# Variants of a nanobody against a DUF3173 domain-containing protein

The target is a DUF3173 domain-containing protein from Bacillota.

Target sequence: MIKTVTKDDLIELGFSPGTARKIIHTGKVLLVNRGFAIYNNKRIGTIPATIAEELLGIELQKEA

Starting nanobody, numbered sequentially along the chain: QVQLVETGGGLVQPGGSLRLSCTASGFTFSDYLMRWVRQAPGKGLEWLSGISYSGSITTYADSVKGRFTISRDNAKNTLYLQMNSLQPDDTAVYFCAAGKKGRQDGPNLLAGMDYWGQGTQVTVSS

All structures and binding changes described here are computational predictions, not experimental observations.

## 1. Leu33→Tyr and Ile57→Lys

The first trial evaluates Leu33→Tyr with Ile57→Lys, and the result is predicted to be a far looser binder than the start, which remains the running best. In CDR1, Leu33 only grazes target Glu12, Leu13 and Gly14, whereas Ile57 in CDR2 rests against target Asp9, Leu13 and Leu60. The variant cannot be placed reliably on the target. A charge beside the two target leucines may be costly, or the tyrosine may lack room.

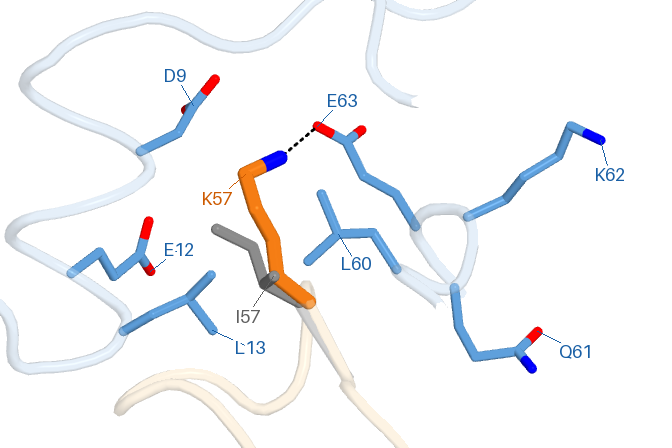
Ile57→Lys, with the old side chain in gray, the new one in orange and target residues, including Asp9, Leu13 and Leu60, in blue. The close-ups each come from a single predicted structure, whose polar contacts are dashed; the description keeps to bonds found in a majority of the models.

## 2. Lys101→Pro

If Lys101→Pro is tested, it is expected to come out ahead of the running best. The CDR3 lysine lies against target Ile11 and Glu12, while proline only skims these residues and Gly14. The contacts therefore do not explain the gain. Proline restricts the backbone and may hold the following residues in the shape needed for their hydrogen bonds to the target. The change is carried forward.

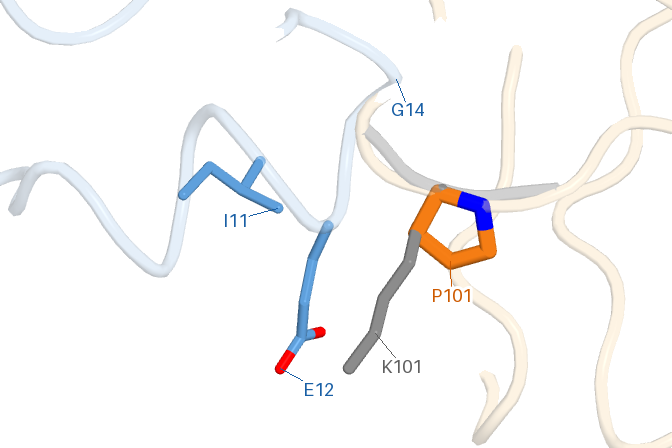
Lys101→Pro beside target Ile11, Glu12 and Gly14.

## 3. Pro101→Phe

Provided Pro101→Phe is present, the binder's hold on the target is predicted to loosen greatly. Proline's light contact with target Ile11, Glu12 and Gly14 gives way to a complex with no dependable arrangement. Phenylalanine removes the backbone restraint and adds a bulky ring, which suggests that loop shape matters more here than hydrophobic surface. Pro101 stays.

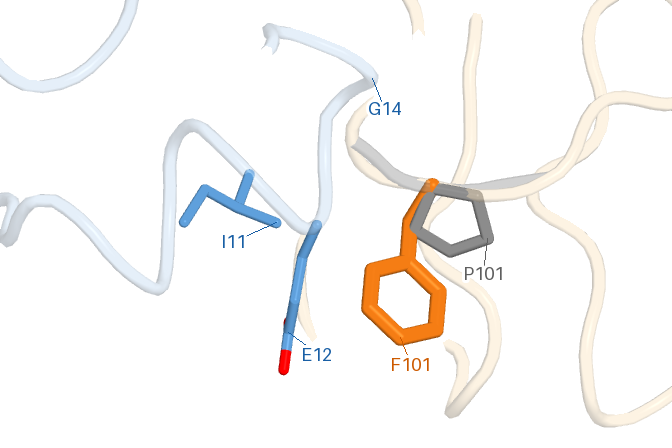
Pro101→Phe with target Ile11, Glu12 and Gly14.

## 4. Ser52→Lys, Ser56→Asn and Gln104→Met

In predicted binding, the variant with Ser52→Lys, Ser56→Asn and Gln104→Met is severely impaired, and it is discarded. In CDR2, Ser52 scarcely reaches target Glu12, and Ser56 forms a backbone hydrogen bond with target Glu63. In CDR3, Gln104 bonds to the backbone of target Gly14 and Ser16 and leans on Phe15. Backbone bonds can in principle survive a new side chain, but the variant's placement is too uncertain to show what is lost or which change is responsible.

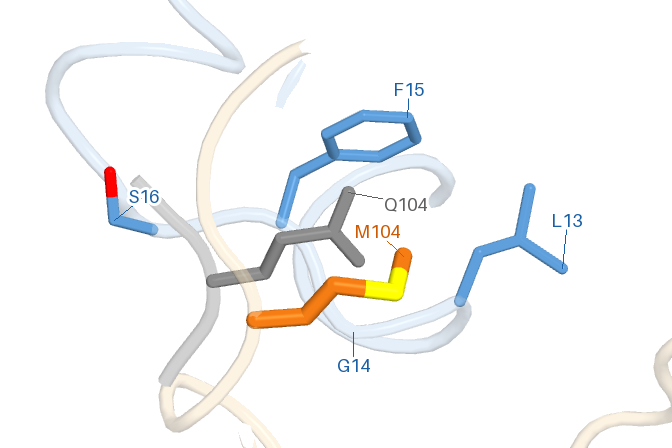
Gln104→Met near target Leu13, Gly14, Phe15 and Ser16.

## 5. Asp105→Gly

With Asp105→Gly in place, the target is predicted to be engaged far worse than by the running best. Asp105 in CDR3 hydrogen-bonds to target Ser16, and the glycine variant has no well-defined binding mode. The missing bond need not be the cause: glycine also frees the backbone, which may disorder a loop that binds largely through its main chain. Asp105 is retained.

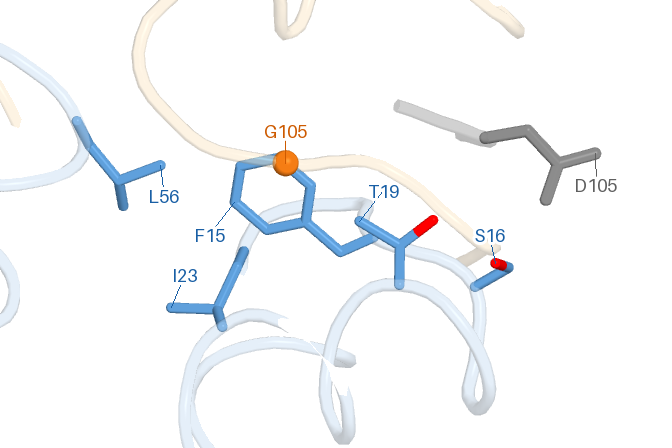
Asp105→Gly, with the variant laid onto the earlier design's pose, near target Phe15, Ser16 and Thr19.

## 6. Ser56→Lys, Arg103→Val and Leu109→Val

Under evaluation are Ser56→Lys, Arg103→Val and Leu109→Val, which give a much looser predicted binder than the running best. Ser56 and Arg103 bond through their backbones to target Glu63 and Gly14, respectively, and Leu109 in CDR3 sits against target Phe15. No trustworthy complex emerges for the variant. The β-branched valines might distort CDR3 or shorten its reach, although no single change can be blamed. None is kept.

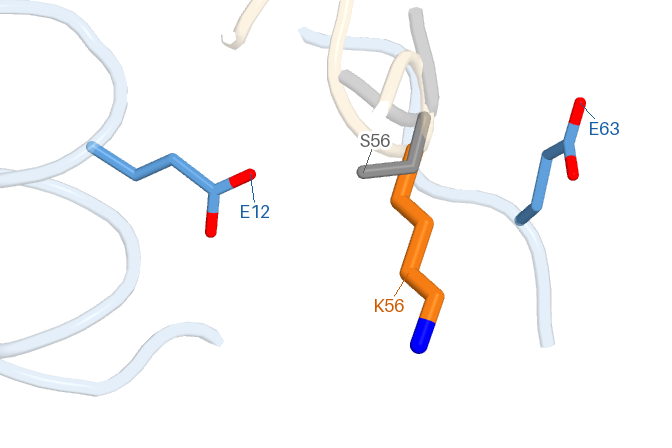
Ser56→Lys with target Glu12 and Glu63.

## 7. Arg35→Tyr

If Arg35→Tyr is tested, it should, by prediction, fall far behind the running best. Arg35 in CDR1 donates a hydrogen bond to the backbone of target Leu13, and with tyrosine the binder finds no clear position. A rigid phenol probably cannot reproduce the reach and bonding geometry of the long, flexible arginine. Because this change is made alone, it points directly to the importance of Arg35, which stays.

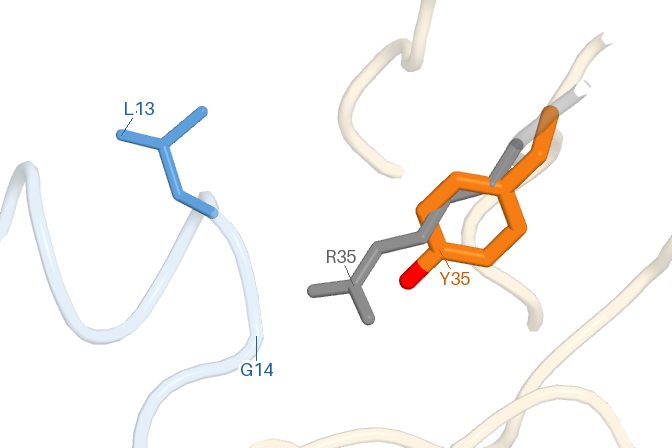
Arg35→Tyr beside target Leu13 and Gly14.

## 8. Ile57→Asn

Once Ile57→Asn is present, the binder's computed hold loosens sharply. In the running best, Ile57 is set among target Asp9, Glu12, Leu13, Leu60 and Lys62, while the asparagine variant cannot be positioned with confidence. Asparagine is similar in size but polar, so it would plausibly shed water without finding bonding partners on the target leucines. The change is dropped.

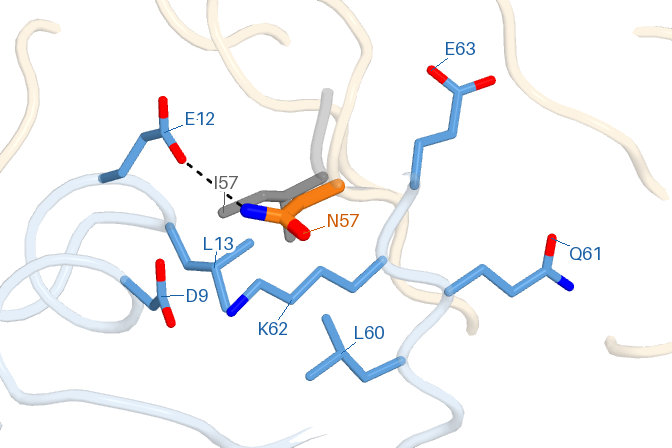
Ile57→Asn among target Asp9, Glu12, Leu13, Leu60 and Lys62.

## 9. Tyr53→His

In modelled binding, the Tyr53→His variant is improved, and it becomes the running best. The CDR2 tyrosine simply lies against target Glu12, whereas histidine forms a hydrogen bond with it. The smaller ring appears to put a donor where the glutamate can use it, suggesting that this acidic spot rewards polar pairing more than aromatic contact.

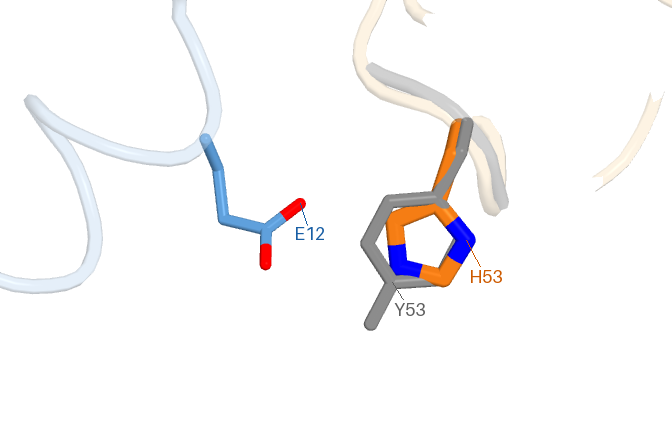
Tyr53→His next to target Glu12.

## 10. His53→Arg and Ile57→Leu

With His53→Arg and Ile57→Leu in place, the target is expected to be engaged better than by the running best. Arg53 turns the hydrogen bond with target Glu12 into a salt bridge. Leu57 keeps contact with target Asp9 and Leu13 but exchanges Leu60 for Lys62, and binder Leu109 settles against target Phe15. Charge pairing with preserved hydrophobic cover is a reasonable explanation, though the contributions are not separated. Both changes are carried forward.

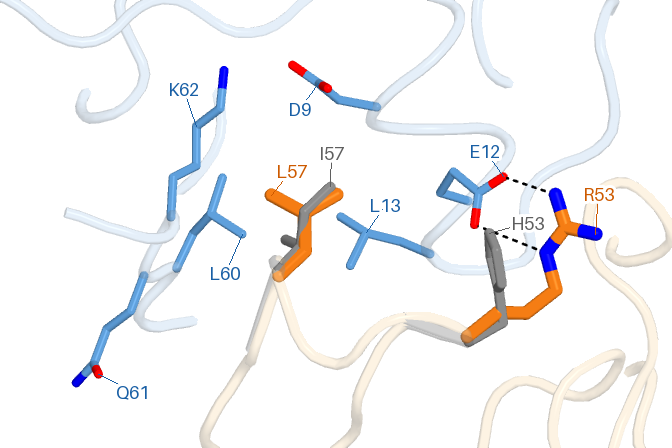
Ile57→Leu and His53→Arg with target Asp9, Glu12, Leu13, Leu60 and Lys62.

## 11. Ser56→Tyr and Gly102→Leu

This trial evaluates Ser56→Tyr with Gly102→Leu, and the result is a looser predicted binder than the running best. Tyr56 keeps the backbone bond to target Glu63, hydrogen-bonds to Asp9 and lies against Asp9, Glu12 and Lys62, while binder Leu57 reaches target Leu60. In CDR3, however, the backbone bonds from Gly102 to target Ile11 and Gly14 are replaced by leucine packing against target Ile11 and Pro17. Their loss may outweigh the added contact. Neither change is kept.

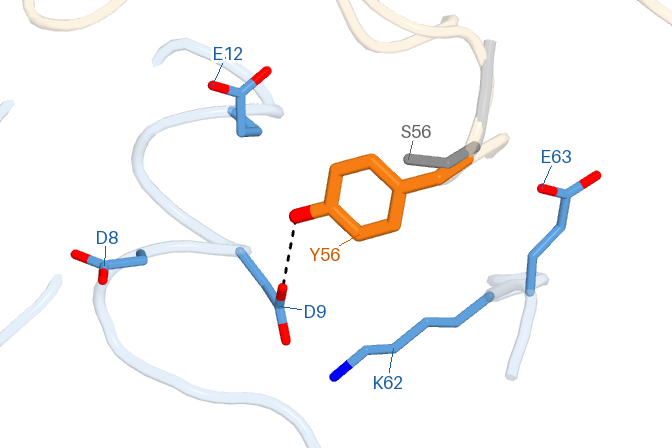
Ser56→Tyr near target Asp9, Glu12, Lys62 and Glu63.

## 12. Ser54→Asp, Thr58→Arg and Pro107→Thr

If Ser54→Asp, Thr58→Arg and Pro107→Thr are tested together, they are predicted to come out ahead of the running best. In CDR2, position 54 has no lasting target contact before or after, while Arg58 keeps the backbone bond to target Gln61 and adds a salt bridge with Glu63. In CDR3, Pro107 only brushes target Phe15, but threonine fits against Phe15, Ile23 and Leu56. Either the new charge pair or the fuller cover of this hydrophobic patch could contribute. All three changes are adopted.

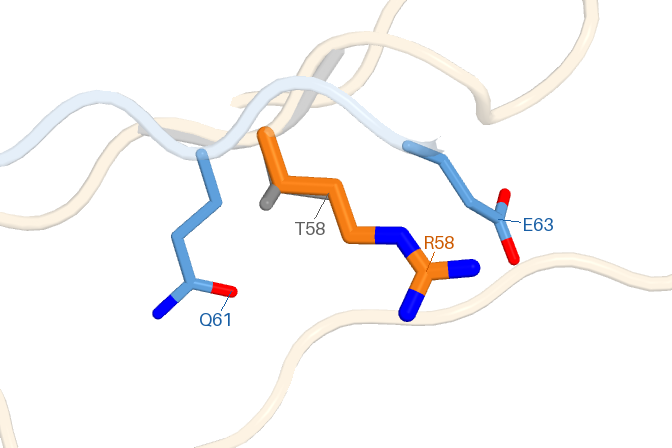
Thr58→Arg beside target Gln61 and Glu63.

## 13. Gly102→Ala

Provided Gly102→Ala is present, the binder's predicted hold stays about the same. Alanine preserves the backbone hydrogen bond to target Ile11 but loses the one to Gly14. A methyl group thus seems tolerable where the larger leucine was accompanied by the loss of both bonds. With no advantage gained, Gly102 remains.

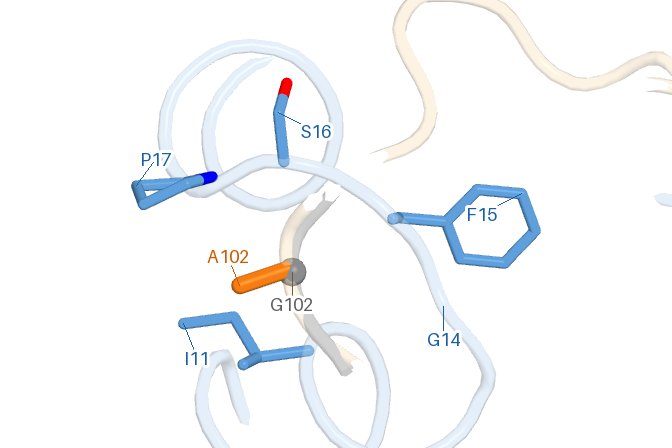
Gly102→Ala near target Ile11, Gly14 and Pro17.

## 14. Leu57→His and Thr107→Ser

In computed binding, the variant with Leu57→His and Thr107→Ser is greatly impaired. His57 hydrogen-bonds to target Asp9 and still touches Asp9 and Lys62, but leaves Leu13. Ser107, lacking threonine's methyl group, loses hold of target Phe15, Ile23 and Leu56. Binder Ser52 and the Arg53 backbone gain contacts with target Glu12, yet these apparently cannot offset the hydrophobic packing lost at one or both sites. The running best is unchanged.

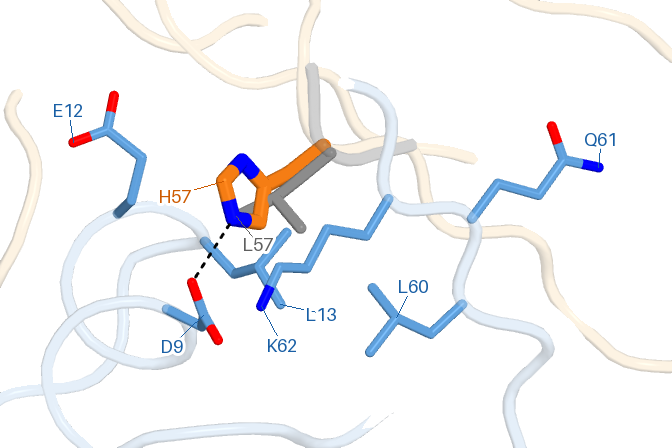
Leu57→His among target Asp9, Leu13, Leu60 and Lys62.

## 15. Leu33→Val and Leu109→Phe

With Leu33→Val and Leu109→Phe in place, the target is predicted to be engaged about as well as by the running best. Valine, like leucine, hardly meets target Glu12, Leu13 and Gly14. Phe109 keeps target Phe15 and extends to Ile58, but binder Thr107 parts from target Phe15, and binder Pro101 from target Ile11. Packing seems to be redistributed without net gain, and the changes are not carried forward.

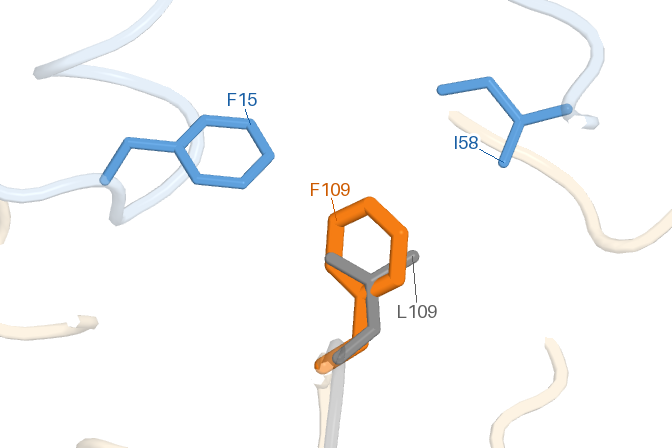
Leu109→Phe with target Phe15 and Ile58.

## 16. Leu57→Tyr, Arg58→Ser and Thr107→Val

Here Leu57→Tyr, Arg58→Ser and Thr107→Val are evaluated, and the modelled result binds more loosely than the running best. Tyr57 hydrogen-bonds to target Asp9 and Lys62 and rests on Leu13, Leu60 and Lys62. Ser58 retains the backbone bond to target Gln61 but forfeits the Glu63 salt bridge. Val107 covers the same patch as threonine, and binder Pro101 shifts from target Ile11 to Glu12. The bulk of tyrosine or serine's weaker preference for an extended backbone might be the cost, but neither is isolated. The variant is set aside.

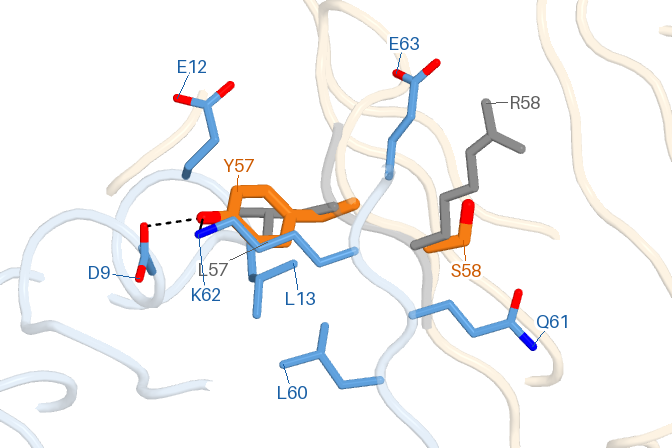
Leu57→Tyr and Arg58→Ser with target Asp9, Leu13, Gln61, Lys62 and Glu63.

## 17. Asp105→Leu

If Asp105→Leu is tested, it is expected to come out roughly level with the running best. Leucine gives up the hydrogen bond to target Ser16 and makes only glancing contact with Ser16 and Thr19. That bond therefore looks dispensable, which supports the inference that glycine fares badly here through added flexibility. Asp105 is kept.

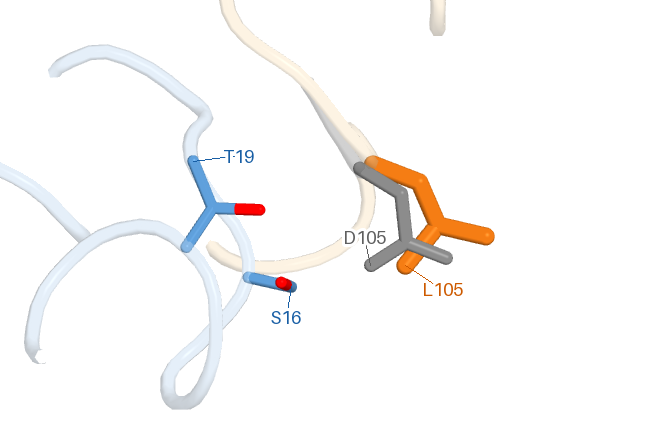
Asp105→Leu beside target Ser16 and Thr19.

## 18. Arg58→Thr and Thr107→Ile

When Arg58→Thr and Thr107→Ile are present, the binder's hold is predicted to remain much as it is. Thr58 maintains the backbone bond to target Gln61 without the Glu63 salt bridge, and Ile107 meets target Phe15, Ile23 and Leu56 as threonine does. Either the salt bridge is worth little or the more hydrophobic isoleucine compensates for it. The running best keeps Arg58 and Thr107.

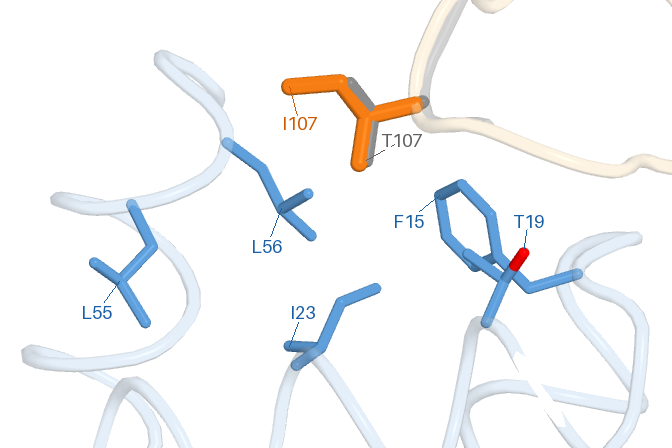
Thr107→Ile near target Phe15, Ile23 and Leu56.

## 19. Gln104→Pro and Asn108→Phe

In predicted binding, the variant with Gln104→Pro and Asn108→Phe is heavily impaired. Asn108 has no stable target contact, whereas Phe108 nestles against target Leu13, Phe15, Leu56 and Ile58. Pro104, however, only skirts target Ser16, losing glutamine's backbone bonds to Gly14 and Ser16 and its contact with Phe15. The backbone bonds of binder Gly102 and Arg103 disappear too. Instead, binder Gly106 and Thr107 bond to target Ser16 and Gly14, respectively, and framework Tyr60 gains packing against target Glu59.

CDR3 has thus shifted along the target. Proline's lack of an amide hydrogen could force this shift, or the new phenyl ring could draw the loop over. Neither change is retained.

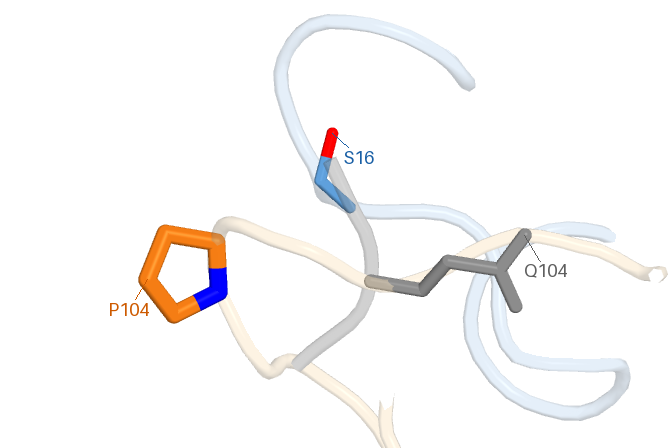
Gln104→Pro near target Ser16, with the old binder laid onto the new pose.

## The resulting design

The overall best is the design from trial 12, which is predicted to bind far better than the start. It carries Tyr53→Arg, Ser54→Asp, Ile57→Leu, Thr58→Arg, Lys101→Pro and Pro107→Thr, and its interface is modelled with confidence.

Final sequence: QVQLVETGGGLVQPGGSLRLSCTASGFTFSDYLMRWVRQAPGKGLEWLSGISRDGSLRTYADSVKGRFTISRDNAKNTLYLQMNSLQPDDTAVYFCAAGKPGRQDGTNLLAGMDYWGQGTQVTVSS

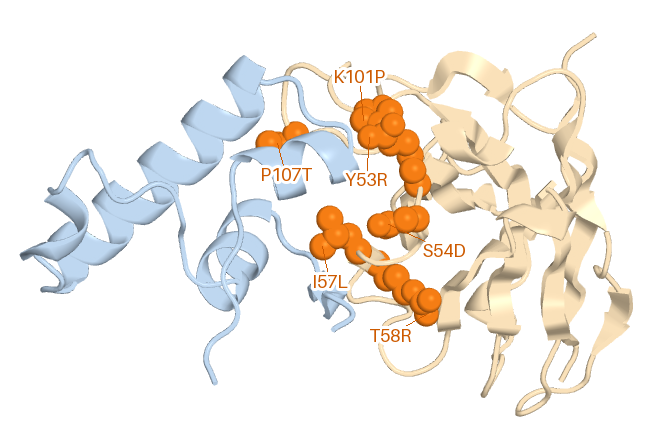
The whole final complex, with the target in pale blue, the binder in pale orange and the side chains that differ from the start as orange spheres.

## What the target wants from a binder

The predictions favor a binder that preserves two stretches of backbone pairing. Binder positions 56, 58 and 60 run along target Glu63, Gln61 and Glu59, while CDR3 positions 102 to 104 bond to target Ile11, Gly14 and Ser16. This loop does best with proline at 101, glycine or alanine at 102, and a side chain at 105, where aspartate and leucine both serve. Binder Arg35 adds a bond to the backbone of target Leu13 and should be kept.

Around these stretches, the favored side chains match the local chemistry. Arginine at 53 pairs with target Glu12, and arginine at 58 with target Glu63, although the latter's value is less certain. Leucine or isoleucine at 57 covers target Leu13, alongside the untested binder residues Trp47 and Thr59, which contact target Ile58. Threonine or isoleucine at 107 suits the patch of target Phe15, Ile23 and Leu56, with leucine or phenylalanine at 109 beside it.

The predictions disfavor tyrosine at 35, asparagine at 57, phenylalanine at 101 and glycine at 105. With less certainty, since they appear only in combination, they also argue against lysine, histidine or tyrosine at 57, leucine at 102, proline at 104 and serine at 107. In this series, added side-chain contact brings no predicted gain when it comes with the loss of the original CDR3 backbone pairing.